The site on this target, a bacterial AMP-activated protein kinase glycogen-binding domain-containing protein, poses a problem of mixed chemistry. Aromatic side chains lie among polar groups, beside a loop rich in proline and glycine. A binder has to cover the nonpolar surfaces without leaving buried polar atoms unpaired. All structures and binding effects here are computational predictions, with no experimental measurement behind them.

Target sequence: MSSCLLWDVLKDRYIPYEVVGKDPETGKLIVRFTFDRPSATTVHLAGQFNNWTAPPSQGTPGTDNVPIEMKKDPKTGYWTVEWKIKPGRWQYKYVIDGGVVWSEDQANPLKENDGFGGYNSVAILSE

Starting binder: SRAEDRAFIKLLLDALDYPPLPDELMERFLDHINIDVYRMYWSRGNYFAVELAKARAAGDAAGAREFARRLEELKRRARRHVERDVAAVQ

Co-folded model of the target and the binder:
Amino acid sequence: MSSCLLWDVLKDRYIPYEVVGKDPETGKLIVRFTFDRPSATTVHLAGQFNNWTAPPSQGTPGTDNVPIEMKKDPKTGYWTVEWKIKPGRWQYKYVIDGGVVWSEDQANPLKENDGFGGYNSVAILSE
Amino acid sequence: SRAEDRAFIKLLLDALDYPPLPDELMERFLDHINIDVYRMYWSRGNYFAVELAKARAAGDAAGAREFARRLEELKRRARRHVERDVAAVQ
């Protein structure tokens, strides 16, 4: 890693979330989330769109109540997932190592209080 | 949906050993609350409960004590939150 990366501190090295498609049958957006946590063993995405469901999950009413497992790219060490989410304003967090840590998205400046003394990240999803 | 949120709150209150809310009070409660906070209590509680069960099965007495403490602390915090929200709509 060259020292030139210090001069790039104001540039995003990756996009924390981005709409990459649309499901025309449902109107849901296909959204790619990217999270930089190379030391994690597992990462899941949890948010309003899946009712904050994370492993271990217990059945509660709702079809969206499933854990969203992310995959680590071995080249970059970034965790990614593509998920179908309706347009709107959505709060989310990353769940690290099965629930050991619930983390906001350090690459996303939009956030709201989580009710626990911390913050939820905010994704604004539009066509 | 509203029906899903109602069913969820009933499950959560039962898990917290909190008395069921009468129907009219439940509807005012649902109108008032931040459901996301209660959803996060549920998910974090599941984690502690499973880790407690694992520790007990493994004979890890120290781990079992710690996860039991965390679960009870979370349950107490959740019950206080319920009490505040109920009081706000009575």

The 90-residue binder lays helix 3 across the target's W52, W102 and F116, while helix 1 rests on the loop at T60, P61 and G62. Substitutions are always in the binder, and each variant is made from, and compared with, the best design so far.

## Variant 1: position 46

N to A at position 46 is predicted to be helpful. On helix 3, the asparagine touches the target's P56 and Q58 and hydrogen-bonds to Q58; alanine keeps only the Q58 contact. Alanine's strong helical preference may outweigh the lost bond. A46 is carried forward.

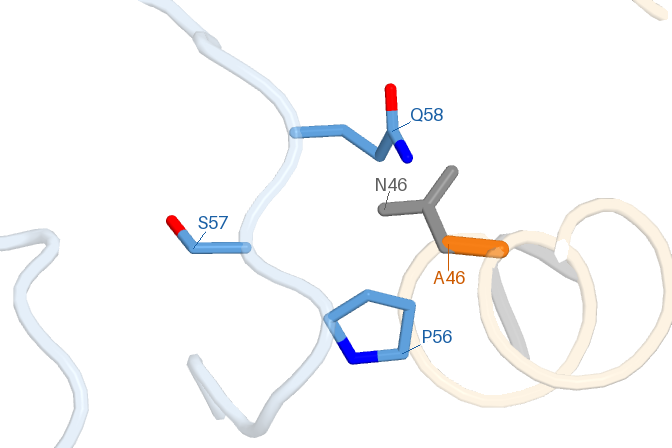
N to A at position 46 near target P56, S57 and Q58, with the old side chain gray, the new one orange and target residues blue. Each close-up shows one of several predicted models, with close polar atoms joined by dashes; the text goes by what most predictions agree on, which may be fewer bonds.

## Variant 2: position 39

R to Q at position 39 gives a far poorer predicted binder. The arginine reaches from helix 3 to lie against the target's N51 and W52, hydrogen-bonding to T60 and the P61 backbone. With the shorter, neutral glutamine, no reliable binding pose emerges, which suggests that reach or charge matters here.

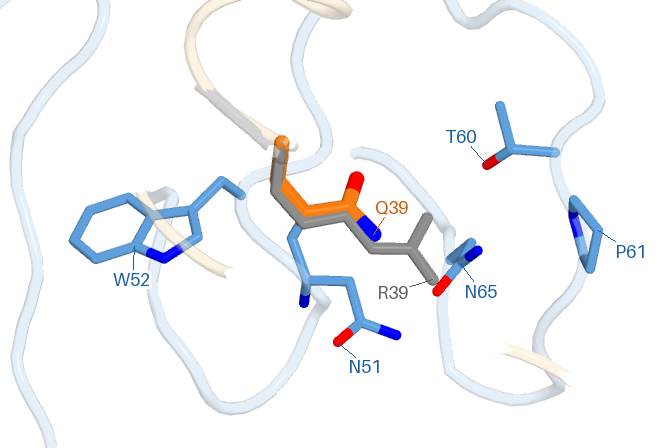
R to Q at position 39, overlaid on the earlier pose near target N51, W52, T60 and P61.

## Variant 3: positions 4 and 42

Together, E to D at position 4 and W to H at position 42 are predicted to be very harmful. Both smaller residues lose steady contact with the target loop, where E4 met P61 and G62, and W42 met Q58 and T60. The binder's A7, F8 and L11 lose their loop contacts too. Neither substitution can be blamed individually.

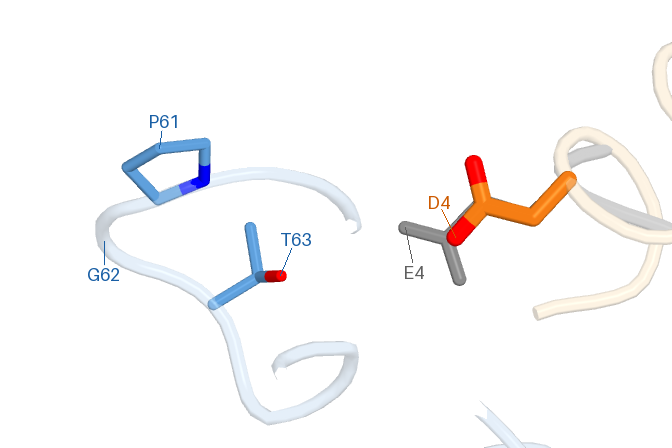
E to D at position 4 near target P61, G62 and T63.

## Variant 4: positions 11 and 40

Combining L to Y at position 11 with M to F at position 40 makes a much poorer predicted binder. L11 rests on the target's T60, and M40 fits among W52, K93, W102 and F116. Either new ring might crowd its surroundings, but the variant's placement is too uncertain to tell.

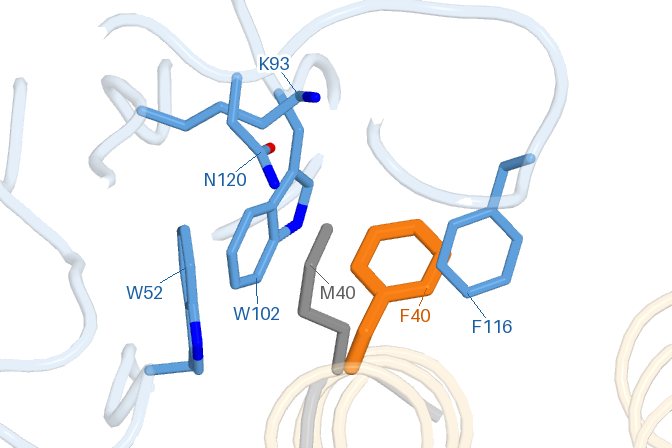
M to F at position 40, overlaid on the earlier pose near target W52, K93, W102 and F116.

## Variant 5: position 40

M to Q at position 40 yields a better predicted binder. Glutamine keeps methionine's contacts with the target's W52 and F116 but not its packing against K93 and W102, and the binder's W42 and A46 leave Q58. These losses do not explain the gain, though a flexible amide may suit a spot bordered by the target's polar K93 and N120. Q40 is retained.

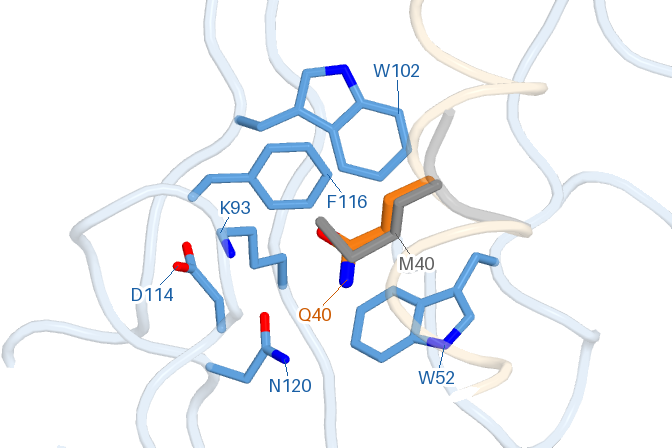
M to Q at position 40 among target W52, K93, W102, F116 and N120.

## Variant 6: positions 37 and 50

V to K at position 37, paired with V to H at position 50, is predicted to be helpful. The longer lysine keeps valine's contact with the target's F116 and adds G115, while histidine takes over the contact with P56. Along the same helix, Q40 gains a hydrogen bond to target N120, and R44 reaches F116. Helix 3 seems better seated, although the credit cannot be divided. Both substitutions join A46 and Q40 in the best design so far.

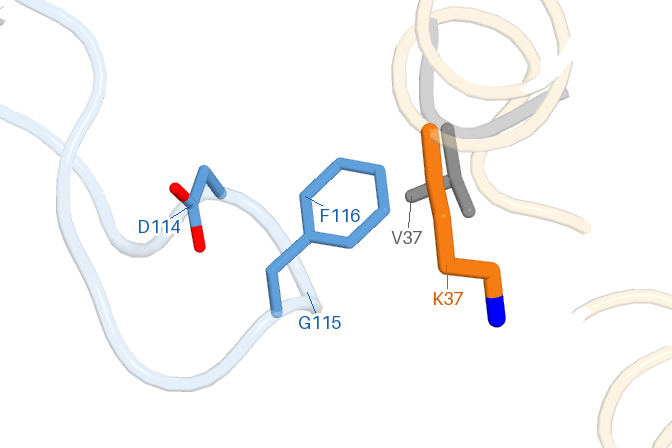
V to K at position 37 beside target D114, G115 and F116.

## Variant 7: position 7

A to F at position 7 is predicted to be strongly harmful. The helix 1 alanine sits against the target's P61, whereas phenylalanine finds no stable contact. The binder also loses E4's contact with G62 and R39's bond to the P61 backbone, so the bulky ring probably disturbs the fit against this loop.

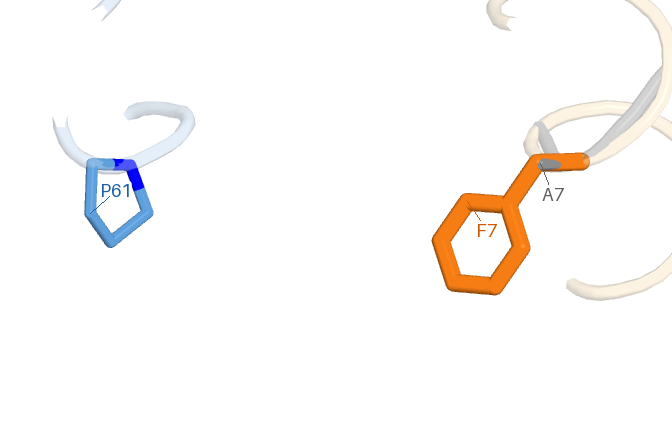
A to F at position 7 beside target P61.

## Variant 8: positions 39 and 42

With R to N at position 39 and W to T at position 42, the design is a far poorer predicted binder. Both replacements are much shorter, and no dependable pose remains. Plausibly they cannot reproduce R39's span from the target's W52 to P61 or W42's cover of T60.

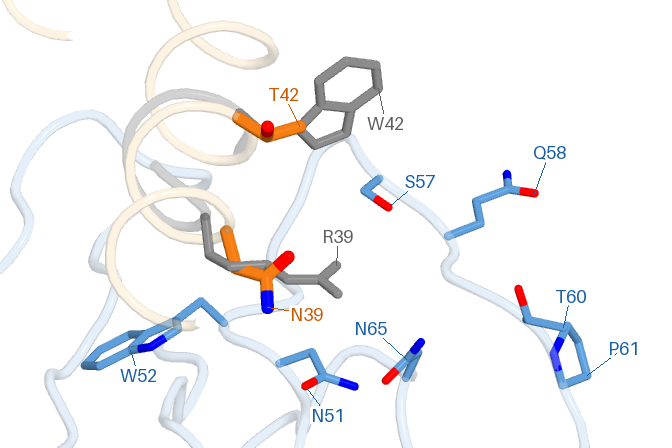
R to N at position 39 and W to T at position 42 near target N51, W52, T60 and P61.

## Variant 9: positions 39 and 44

R to M at position 39 plus R to V at position 44 is predicted to be very harmful, leaving the pose unresolved. Methionine cannot donate R39's bond to the target's P61 backbone. Valine removes a possible repulsion between R44 and target K93, but offers less reach toward W102 and F116. The two effects cannot be separated.

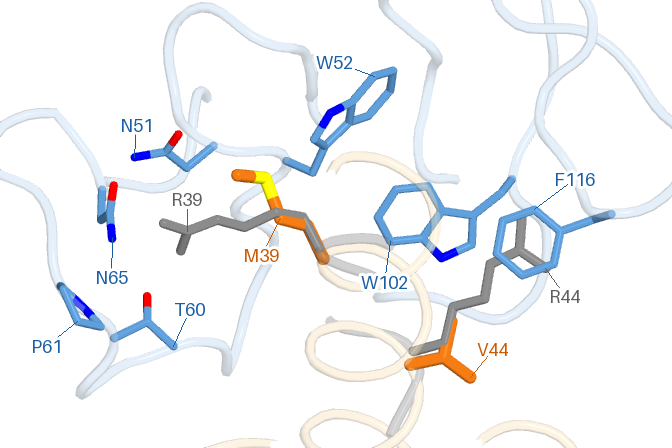
R to M at position 39 and R to V at position 44, overlaid on the earlier pose near target W52, P61, W102 and F116.

## Variant 10: positions 7 and 39

A to E at position 7 and R to Y at position 39 produce a poorer predicted binder. Glutamate only grazes the target's P61, and tyrosine keeps the N51 and W52 contacts without the P61 backbone bond. The binder's K37 and W42 form new hydrogen bonds, but these apparently do not compensate, as Q40 loses the bonds it now makes to target K93 and N120.

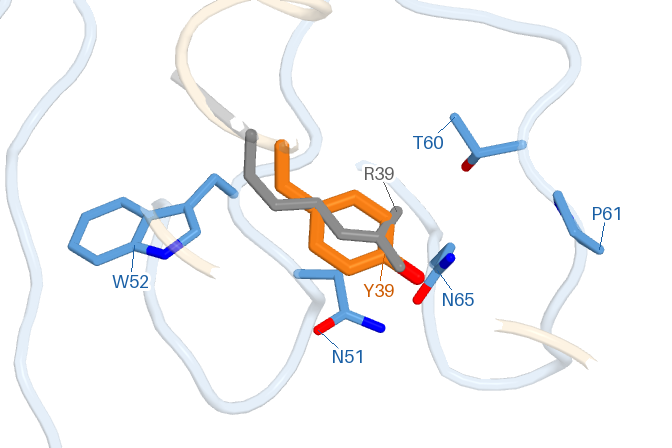
R to Y at position 39 near target N51, W52, T60 and P61.

## Variant 11: positions 36 and 39

The pairing of D to L at position 36 and R to H at position 39 is predicted to be severely harmful. D36 hydrogen-bonds to the target's Q48 and W52, which a leucine side chain cannot do, and histidine is shorter than arginine and mostly neutral. Either change could explain why no trustworthy pose is found.

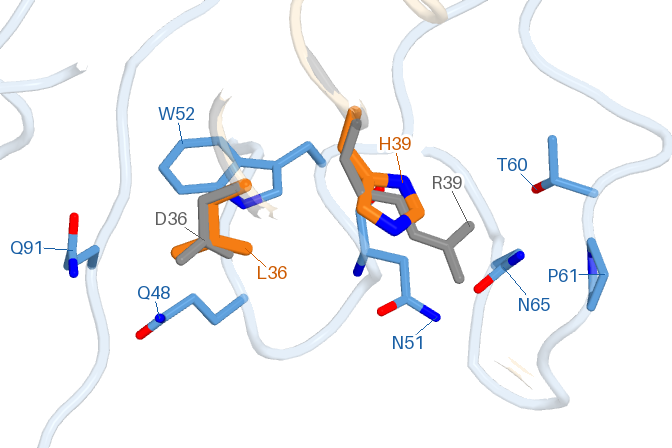
D to L at position 36 and R to H at position 39, overlaid on the earlier pose near target Q48, N51, W52 and P61.

## Variant 12: positions 4 and 8

E to K at position 4 with F to Y at position 8 makes a much poorer predicted binder. In helix 1, E4 lies against the target's P61 and G62, and F8 against T60 and P61. Reversing one charge and adding a hydroxyl leaves the binder without a well-defined placement, so the new contacts cannot be read.

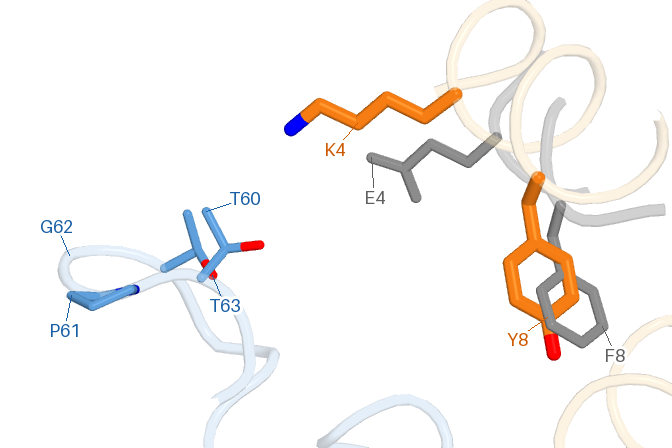
E to K at position 4 and F to Y at position 8 near target T60, P61 and G62.

## Variant 13: positions 39 and 47

R to D at position 39 and R in place of Y, that is Y to R at position 47, are jointly predicted to be very harmful. Short, negative aspartate cannot donate a bond to the target's P61 backbone, and arginine replaces a ring lying across G98, G99 and V100. With no credible pose, the contribution of each is unknown.

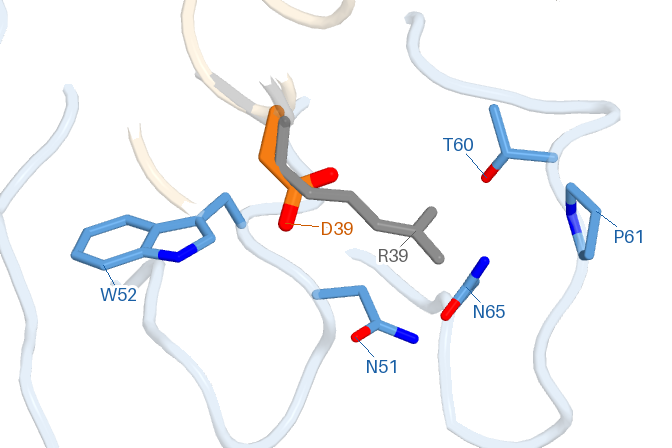
R to D at position 39, overlaid on the earlier pose near target N51, W52, T60 and P61.

## Variant 14: position 39

R to K at position 39 is predicted to be harmless, with essentially no change. Lysine still lies against the target's N51 and W52, and hydrogen-bonds to N51 instead of the P61 backbone. This suggests that a long, positive donor matters more than its exact partner. With nothing gained, R39 stays.

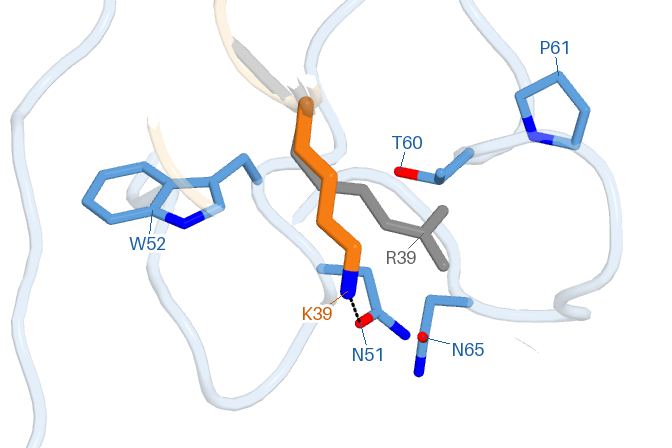
R to K at position 39 near target N51, W52, T60 and P61.

## Variant 15: position 8

On its own, F to Y at position 8 gives a far poorer predicted binder. The ring still meets the target's T60 and P61, but the binder's L11 shifts from T60 to P61, and Q40 loses its bonds to K93 and N120. The added hydroxyl may nudge the whole binder out of position, and could by itself account for variant 12.

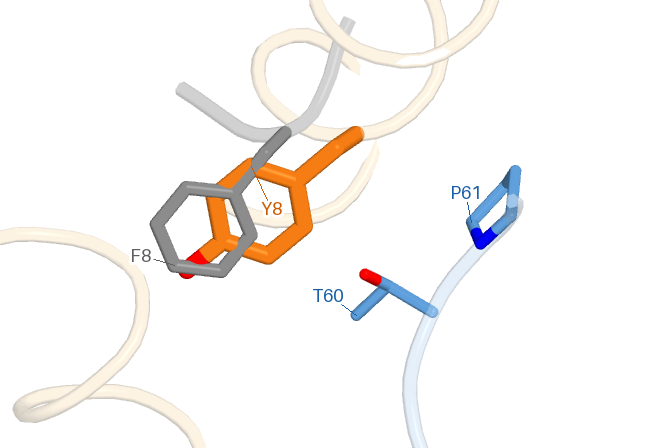
F to Y at position 8 against target T60 and P61.

## Variant 16: position 39

R to Y at position 39, made alone, is predicted to be harmful. Tyrosine touches the target's N51 but loses W52 and the P61 backbone bond. Q40 again loses both hydrogen bonds, despite new bonds from the binder's K37 and R77 to the target's G115 backbone. The resemblance to variant 10 suggests that tyrosine explains much of that result.

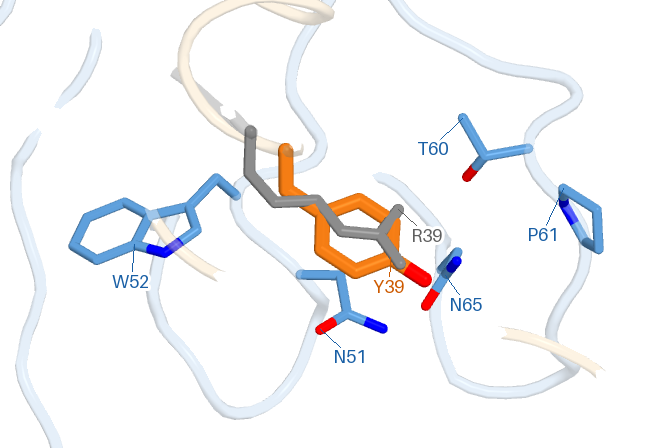
R to Y at position 39 near target N51, W52, T60 and P61.

## What the target wants

The best design overall is variant 6, carrying K37, Q40, A46 and H50. It is a far better predicted binder than the starting design, and its interface is modelled with confidence.

Final binder: SRAEDRAFIKLLLDALDYPPLPDELMERFLDHINIDKYRQYWSRGAYFAHELAKARAAGDAAGAREFARRLEELKRRARRHVERDVAAVQ

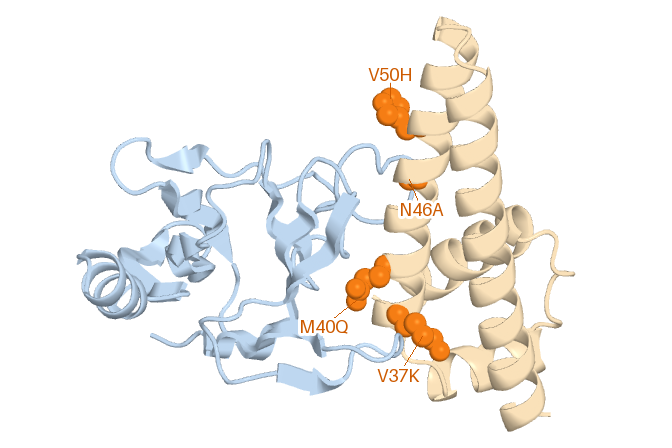
The final complex, with the target pale blue, the binder pale orange and side chains that differ from the start as orange spheres.

On helix 3, the predictions favor a long, positive side chain at position 39, arginine or lysine, against the target's N51 and W52. They prefer glutamine to methionine at 40, where it can touch W52 and F116 while bonding to K93 and N120, and alanine to asparagine at 46. K37 beside F116 and H50 beside P56 are favored as a pair.

D36, W42, R44 and Y47 are best kept, as are E4 and L11 on helix 1, though each was changed only alongside another residue. Y41 and S43 also contact the target but are untested.

Against the target's T60 and P61, the predictions favor leaving A7 and F8 in place. The clearest things to avoid are a bulky ring at 7, an added hydroxyl at 8, and loss of the long, positive side chain at 39.